# Nanobody variants against an *Escherichia coli* phage tail protein

## The starting design and how it sits

The target is a phage tail protein from *Escherichia coli*, possibly one domain of it. Phage tails attach to bacteria and deliver the phage's DNA. The binder is a nanobody, and both chains are numbered sequentially from the first residue shown.

Target sequence: SHRALSEHKTLSVSWSHYHSLRVFTCDFKVEANERDSFEKFLARHEGYKSFFWRPPGINRKIRVVCRTWSATEHITYTDFSCQFDEVVI

Starting nanobody: QVQLQESGGGLVQAGGSLRLTCALSERITSAVAFGWFRQPPGKEREFVASLIRFGGNTHYTDSVKGRFTISRDNAENTLYLQMNSLKTEDTAVYYCAASDDGFYISDGDDAYWGQGTQVTVSS

In silico complex, binder last:
């Protein structure tokens, strides 16, 4: 099933199951002066390195991988659409 | 070389307010998660509050929720902890921390840590 976790001014998250693990769709609105820092964080994980994340509305950390992302540029901000896949380590 | 520096600690009466400041070195401008931790006298260091750089996600330990506010000034590369309605149990050394390897911060991660600032709340 598909579930929405939260909608905020700068972050919207929903998820569904893939087998026993969750796949999160995350939409971040990132101010223009923060765009490079956001993209560098994702890029240095190279699409396979995991990182910890506490999703909005979930009161525990999980480990995820961001295998793909896309960006839509606007004048004052960039929309990043990210897929965070839950992993077990 | 100092990468995080806390300030704003001191002696305050119960019910009072105090604002802690953490200046982050420009060398750690890649940090994506920030936090405040505290070590009460004779106890282990414990989590107080965290802020994720993107998306505005904050988290607070239950005992400070509604009384403390974590915030960040990106332009000044400064992290704050506003502490209101202080109680004697808030007495501790407060540490700021930053991480560049995850949207999460905890004690024991490979995080950058400050030296700590003492907060003492008297009745």
């Amino acid at each position: 099933s598909h579930r929405a976790l939260s909608e905020h001014k700068t972050l919207s998250v929903s998820w569904s199951h893939y087998h026993s693990l969750r796949v999160f769709t995350c939409d971040f609105k990132v101010e223009a002066n923060e765009r490079d820092s956001f993209e560098k964080f994702l890029a240095r994980h190279e699409g396979y390195k995991s990182f910890f994340w506490r999703p909005p509305g979930i009161n525990r950390k999980i480990r995820v991988v961001c295998r793909t992302w896309s960006a839509t540029e606007h004048i004052t901000y960039t929309d990043f659409s990210c897929q965070f896949d839950e992993v077990v380590i | 070389q100092v990468q995080l520096q806390e300030s704003g600690g001191g002696l305050v009466q119960a019910g009072g307010s105090l604002r802690l400041t953490c200046a982050l070195s420009e060398r750690i401008t890649s940090a994506v998660a920030f936090g405040w931790f505290r070590q009460p006298p004779g106890k282990e260091r414990e989590f107080v509050a965290s802020l994720i750089r993107f998306g505005g996600n904050t988290h607070y330990t239950d005992s400070v929720k509604g009384r403390f506010t974590i915030s960040r000034d990106n332009a000044e590369n400064t992290l704050y902890l506003q502490m209101n309605s202080l109680k004697t149990e808030d007495t501790a050394v407060y540490y700021c921390a930053a991480s560049d390897d995850g949207f999460y911060i905890s004690d024991g991660d490979d995080a950058y840590w400050g030296q700590g600032t003492q907060v003492t709340v008297s009745s």

Structures and effects on binding are both computed, read from how a structure prediction model judges each interface; nothing here is measured.

In the model, the nanobody's CDR3 residue Phe103 sits among target Phe28, Phe41, Phe51, Trp53 and Phe84, and its backbone pairs with that of target Phe52. Next to it, Tyr104 lies against target Phe52, Arg54 and Lys61. CDR2 covers a more polar edge: Arg53 forms a salt bridge with target Glu34, Phe54 rests on Glu34, Ser37 and Phe38, and the backbone of Gly55 hydrogen-bonds to Thr10. In CDR1, Val32 touches target Phe41.

Each variant below carries two changes and is compared with the parent sequence, meaning the one currently carried forward.

## Phe103 to His and Tyr104 to Arg

This variant is predicted to bind far more weakly, so the starting design remains the parent sequence. Phe103 fills the aromatic pocket and Tyr104 covers target Phe52, Arg54 and Lys61. The model cannot place the variant reliably. A likely reason is polarity and charge: His is more polar than Phe, and Arg brings a positive charge near two others.

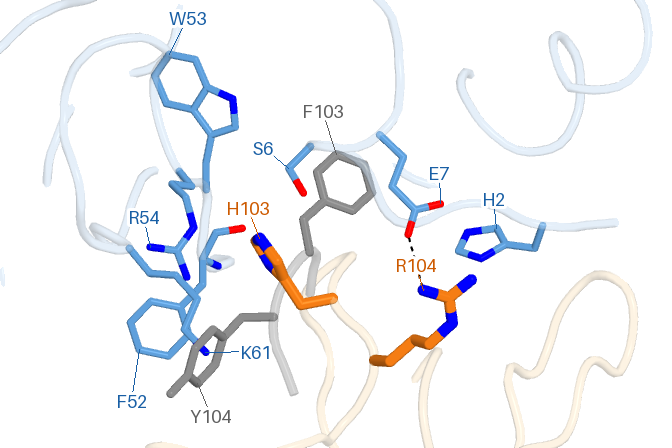
Phe103 to His and Tyr104 to Arg, near target Phe52, Trp53, Arg54 and Lys61, with the old side chains gray, the new ones orange and the target's residues blue. In every panel, a dashed line is a polar contact in that particular model; the text counts only contacts that most of the models share.

## Thr29 to Asn and Phe54 to Val

Predicted binding is far weaker here too, and the parent sequence stays. Thr29 only grazes target Ser37, whereas Phe54 lies on Glu34, Ser37 and Phe38. Val is smaller and has no ring, which probably leaves this surface poorly covered. No dependable placement emerges, so the new contacts are unknown.

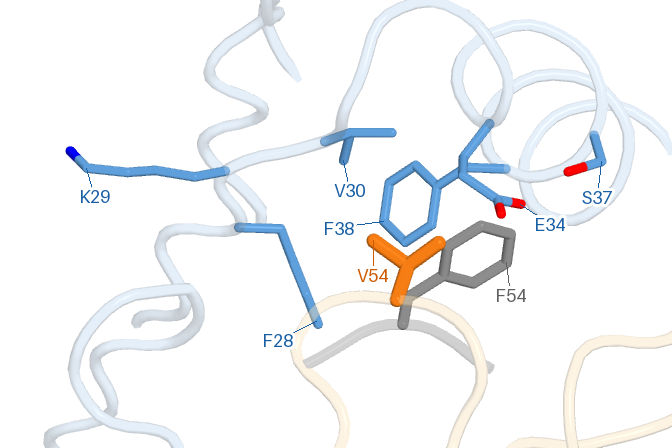
Phe54 to Val, near target Val30, Glu34, Ser37 and Phe38.

## Phe54 to Leu and Gly55 to Asn

The pair is predicted to bind far more weakly than the parent sequence, which is kept. Leu is greasy like Phe but lacks the aromatic ring, a plausible loss beside target Phe38. Gly55 had offered a backbone hydrogen bond to Thr10, and whether Asn keeps it cannot be read from an uncertain pose. The two effects are not separated.

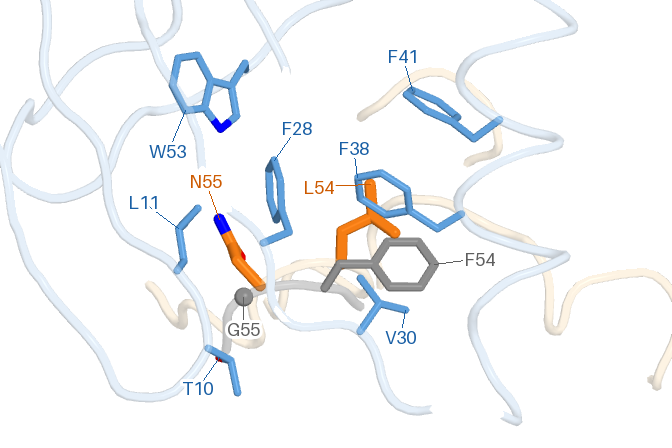
Phe54 to Leu and Gly55 to Asn, laid onto the earlier design's pose, near target Thr10, Phe28, Phe38 and Trp53.

## Ala33 to Ser and Phe54 to Tyr

This variant is predicted to bind more tightly and becomes the parent sequence. Position 33 has no steady target contact before or after. Tyr54 still packs on target Ser37 and Phe38, reaches Phe28 and Val30, and gives up its packing on Glu34. Its side chain also hydrogen-bonds to the backbone of Ser37 and Phe38 and to the Ser37 side chain. Tyr probably suits this spot by pairing a ring with a polar group, though Ser33 arrives with it.

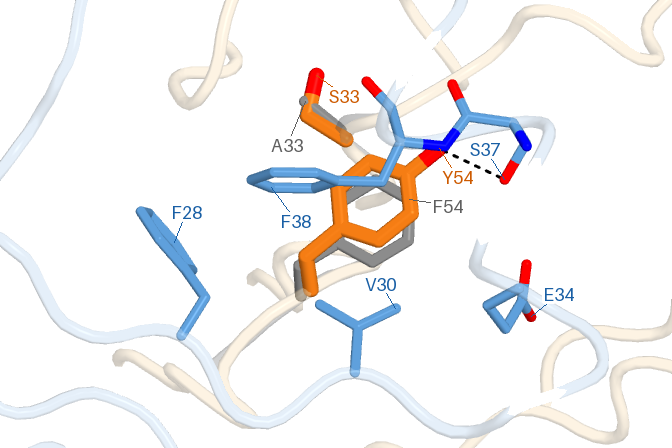
Phe54 to Tyr and Ala33 to Ser, near target Phe28, Val30, Ser37 and Phe38.

## Arg53 to His and Tyr104 to Trp

Far weaker binding is predicted, and the parent sequence is unchanged. Arg53 holds a salt bridge with target Glu34. His is shorter and often uncharged, so it is probably a poorer partner for that acid. Trp104 keeps an aromatic ring but is bulkier than the Tyr that covers Phe52, Arg54 and Lys61. The model settles on no clear pose.

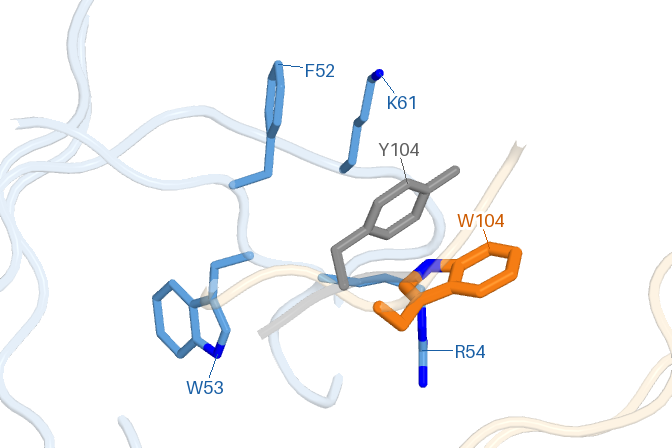
Tyr104 to Trp, laid onto the earlier design's pose, near target Phe52, Trp53, Arg54 and Lys61.

## Tyr54 to Ile and His59 to Phe

The prediction is again far weaker binding, with no change of parent sequence. Ile54 cannot make the side-chain hydrogen bonds that Tyr54 gives to target Ser37 and Phe38, and Phe59 replaces a His that packs on Arg54. Losing polar groups at both places is a likely cause, but the pose is too uncertain to show what replaces them.

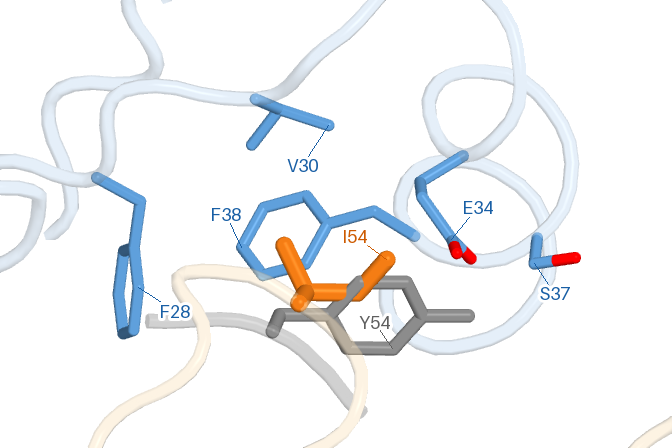
Tyr54 to Ile, near target Phe28, Val30, Ser37 and Phe38.

## Gly56 to Lys and Asn57 to Tyr

This variant is predicted to bind far more weakly and is not carried forward. Gly56 runs close to target His8 and Thr10 without real contact, while the Asn57 side chain hydrogen-bonds to the backbone of Arg54. Both replacements are much larger, so crowding is a reasonable guess. The modelled placement is not firm enough to confirm it.

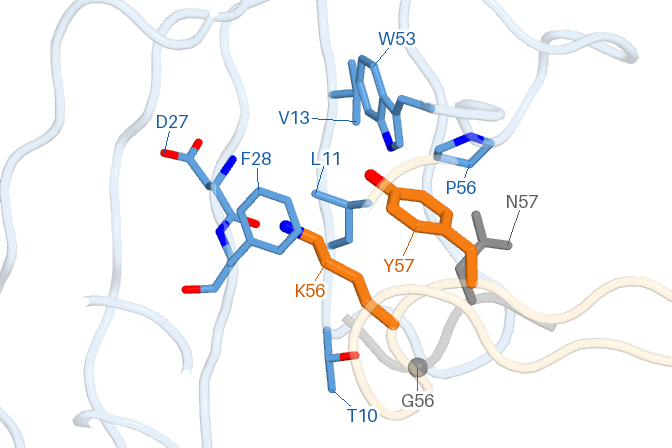
Asn57 to Tyr and Gly56 to Lys, laid onto the earlier design's pose, near target Thr10, Leu11, Phe28 and Trp53.

## Gly55 to Tyr and Asp101 to Asn

Tighter binding is predicted, and this variant becomes the parent sequence. Tyr55 keeps the backbone hydrogen bond to target Thr10 and adds a side chain that packs on Thr10, Leu11 and Phe28 and hydrogen-bonds to Trp53. Residue 101 stays only loosely near Phe51 and Phe52. There are costs: Ser30 loses its backbone hydrogen bond to Arg44, Tyr54 its packing on Phe28, and Asn74 its packing on Glu34. The new aromatic contact probably outweighs them.

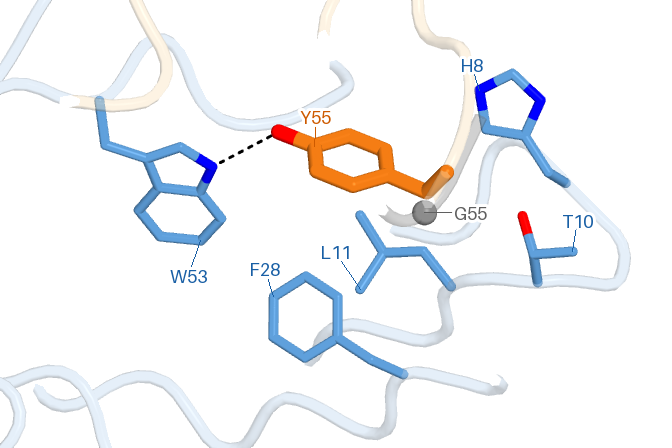
Gly55 to Tyr, near target Thr10, Leu11, Phe28 and Trp53.

## Asn57 to Thr and Phe103 to Trp

The variant is predicted to bind far more weakly, leaving the parent sequence in place. Asn57 now hydrogen-bonds to target His8, and Phe103 still fills its aromatic pocket. Trp is aromatic too, but larger, and may not fit among so many neighbors. Thr57 could contribute to the loss, and no reliable pose separates the two.

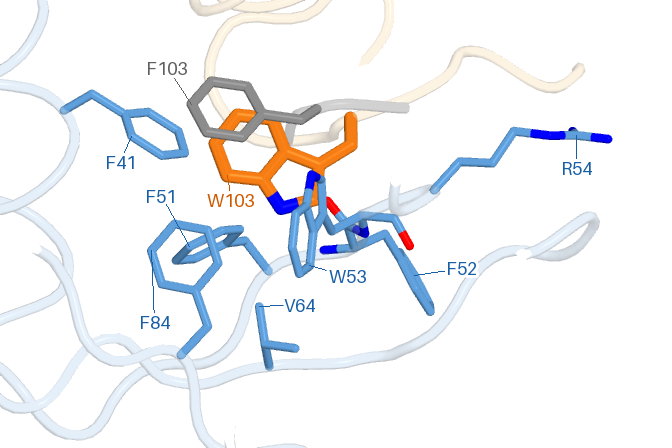
Phe103 to Trp, laid onto the earlier design's pose, near target Phe41, Phe51, Trp53 and Phe84.

## Arg53 to Lys and Phe103 to Met

Predicted binding falls far below that of the parent sequence, which stays. Lys53 keeps the positive charge facing target Glu34, so charge alone does not explain the result. Met103 is greasy but not aromatic, perhaps a poor replacement amid Phe28, Phe41, Phe51, Trp53 and Phe84. Without a clear pose, neither change can be blamed.

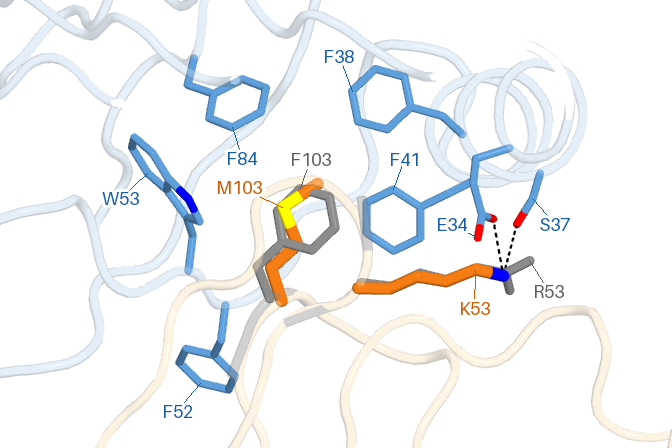
Phe103 to Met and Arg53 to Lys, near target Glu34, Ser37, Phe41 and Trp53.

## Tyr54 to Val and Tyr104 to Trp

This combination is predicted to bind far more weakly, and the parent sequence holds. Tyr54 packs on target Glu34, Ser37 and Phe38 and hydrogen-bonds to the latter two. Val offers neither a ring nor a polar group, which likely hurts. Trp104 replaces the Tyr resting on Phe52 and Lys61, and its share is unknown.

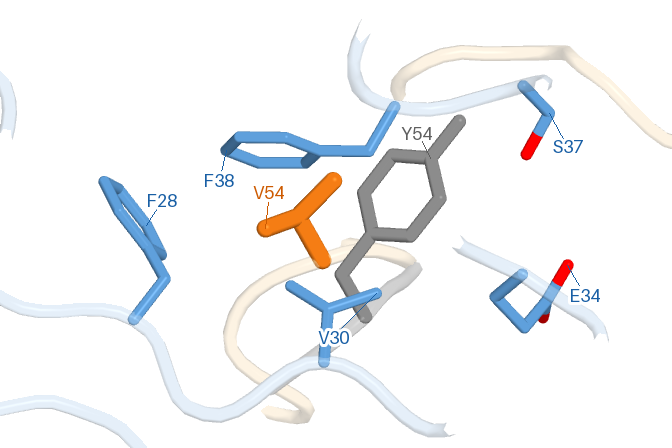
Tyr54 to Val, laid onto the earlier design's pose, near target Phe28, Val30, Ser37 and Phe38.

## Val32 to Thr and Asp109 to Asn

Binding is predicted to be far weaker, so the parent sequence is retained. Val32 packs on target Phe41, and Thr is close to it in size. Asp109 has no steady contact with the target. The contacts do not explain so large a drop.

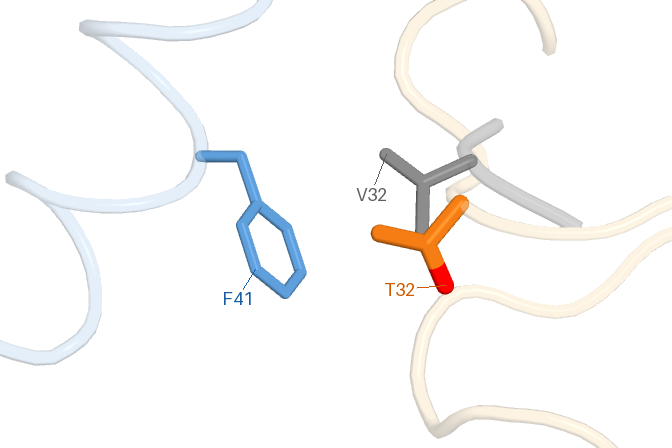
Val32 to Thr, laid onto the earlier design's pose, near target Phe41.

## Arg53 to Leu and Tyr54 to Ala

The variant is predicted to bind far more weakly and is set aside. Here the new contacts are visible. Leu53 still packs on target Glu34 but loses the salt bridge, along with the hydrogen bond to Ser37. Ala54 touches Phe28 and Phe38 and makes none of Tyr54's hydrogen bonds. Asn74 gains a bond to the backbone of Asn33 while losing one to Glu34. Lost charge and polarity probably matter most.

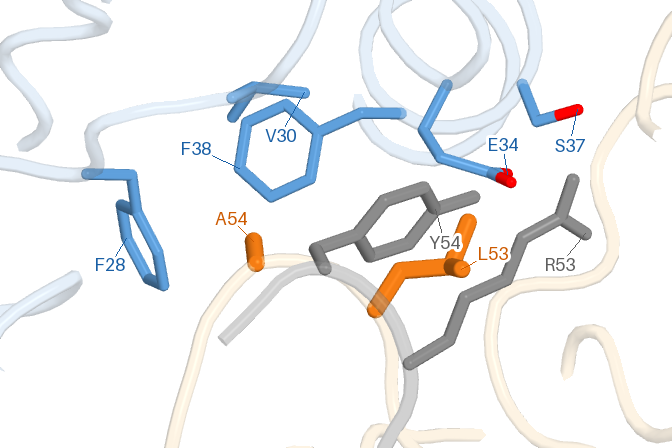
Tyr54 to Ala and Arg53 to Leu, near target Phe28, Glu34, Ser37 and Phe38.

## Asn57 to Leu and Gly102 to Ile

Far weaker binding is predicted, with the parent sequence unchanged. Leu57 packs on target His8 in place of a hydrogen bond, and Ile102 packs on Phe38 and Phe41. Elsewhere, Val32 leaves Phe41, and Arg53 and Tyr54 each lose a hydrogen bond to Ser37. The added greasy contact seems not to repay the polar contacts lost.

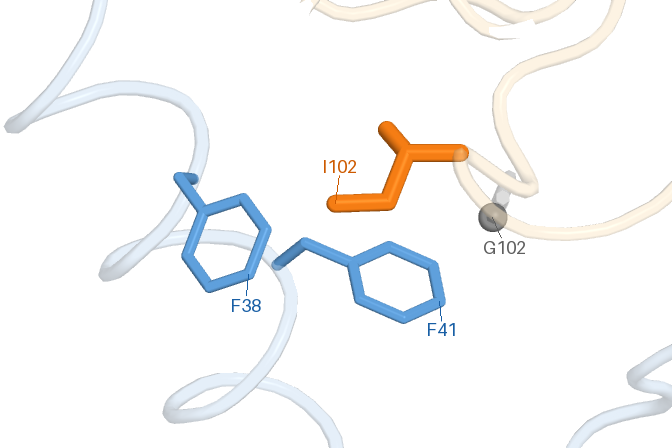
Gly102 to Ile, with the old binder laid onto the new pose, near target Phe38 and Phe41.

## Arg53 to Val and Tyr104 to Gly

This variant is predicted to bind far more weakly than the parent sequence, which remains. Val53 cannot form the salt bridge with target Glu34, and Gly104 has no side chain to cover Phe52 and Lys61. Either loss could be costly. The pose is unresolved, so their shares stay open.

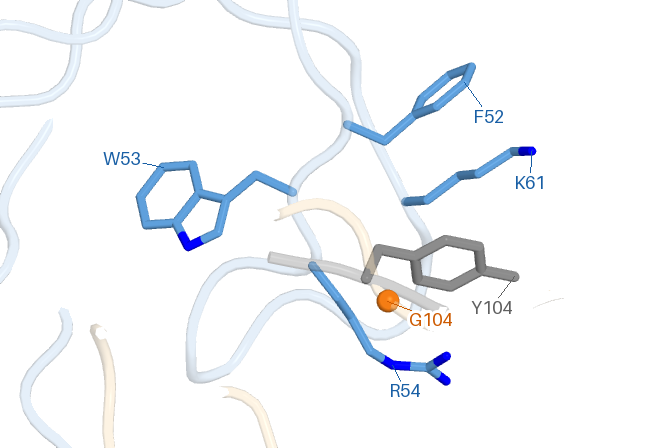
Tyr104 to Gly, laid onto the earlier design's pose, near target Phe52, Trp53, Arg54 and Lys61.

## Val32 to Ile and Tyr55 to Leu

The prediction is far weaker binding, and the parent sequence stays. Leu55 is greasy but cannot make the side-chain hydrogen bond Tyr55 gives to target Trp53, nor stack as a ring near Phe28. That is a likely cause, although Ile32, slightly larger than the Val facing Phe41, may add to it.

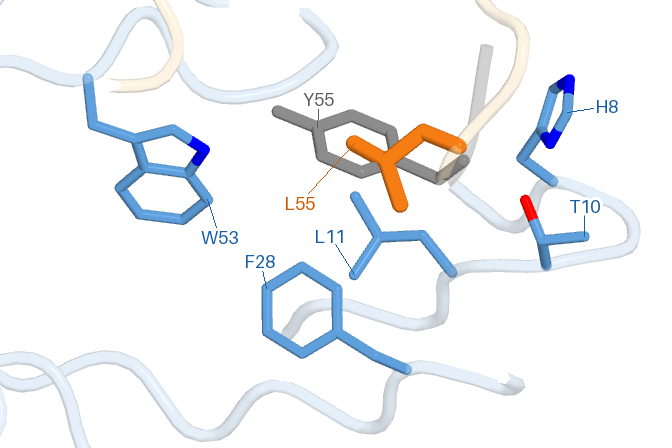
Tyr55 to Leu, near target Thr10, Leu11, Phe28 and Trp53.

## Val32 to Thr and Ser106 to Asp

This variant is predicted to bind more tightly and becomes the parent sequence. Thr32 keeps the packing on target Phe41. Position 106 had no steady contact, and Asp106 now forms a salt bridge with Arg54. The opposite charges offer a plausible reason for the gain, though the two changes are not tested apart.

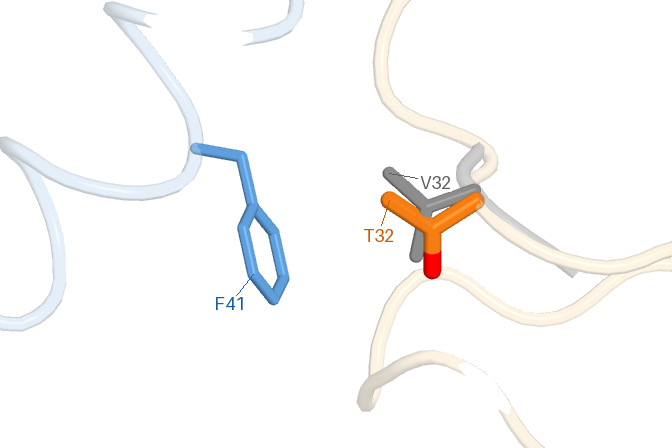
Val32 to Thr, near target Phe41.

## Thr32 to Trp and Tyr54 to Met

Predicted binding is far weaker, and the parent sequence is kept. The whole pose shifts. Trp32 has no steady target contact, and Met54 packs only on target Phe38, without Tyr54's hydrogen bonds. Arg72 loses its salt bridge with Glu34, and Phe103 its backbone pairing with Phe52. Bulk at 32 and lost polarity at 54 are both plausible causes.

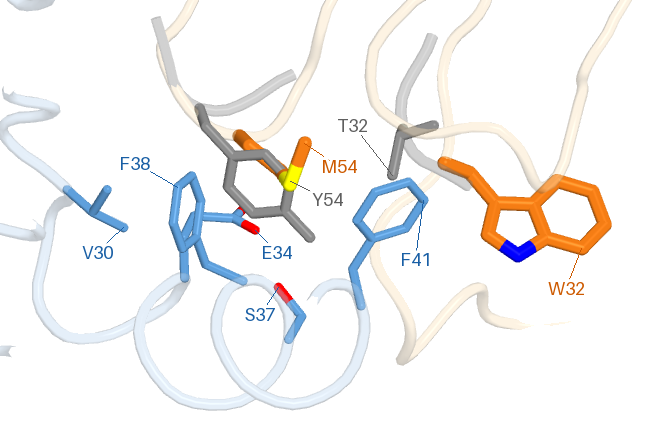
Tyr54 to Met and Thr32 to Trp, near target Glu34, Ser37, Phe38 and Phe41.

## The final design

The best design overall is the variant with Thr32 and Asp106, which also carries Ser33, Tyr54, Tyr55 and Asn101. It is predicted to bind far more tightly than the starting design, with a confidently modelled interface.

Final nanobody: QVQLQESGGGLVQAGGSLRLTCALSERITSATSFGWFRQPPGKEREFVASLIRYYGNTHYTDSVKGRFTISRDNAENTLYLQMNSLKTEDTAVYYCAASDNGFYIDDGDDAYWGQGTQVTVSS

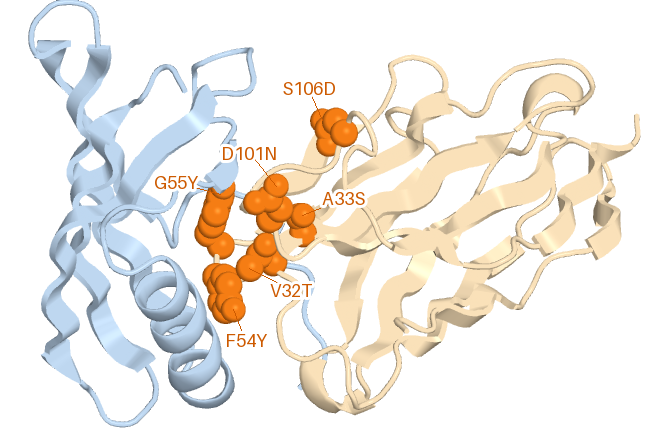
The whole final complex, with the target pale blue, the binder pale orange and the side chains that differ from the start shown as orange spheres.

## What this target wants from a binder

The predictions favor an aromatic core with polar and charged contacts around it. At binder position 103, facing target Phe28, Phe41, Phe51, Trp53 and Phe84, they favor Phe; His, Trp and Met all appear in weaker variants. At 104, Tyr is best kept, since Arg, Trp and Gly fare no better.

In CDR2, Tyr is favored at 54, where it meets Ser37 and Phe38 with both a ring and hydrogen bonds. Phe is the weaker starting point, and Val, Leu, Ile, Ala and Met all accompany losses. Tyr also looks best at 55, against Leu11, Phe28 and Trp53. Arg53 is worth keeping opposite Glu34: even Lys comes with a loss.

Near target Arg54, an acid at 106 looks helpful. Position 32 appears to want something small beside Phe41; Thr features in one weaker and one tighter variant, so its own effect is unsettled. Bulk at 56, 57 or 102 is best avoided.

Since every variant joins two changes, these are leanings rather than isolated effects.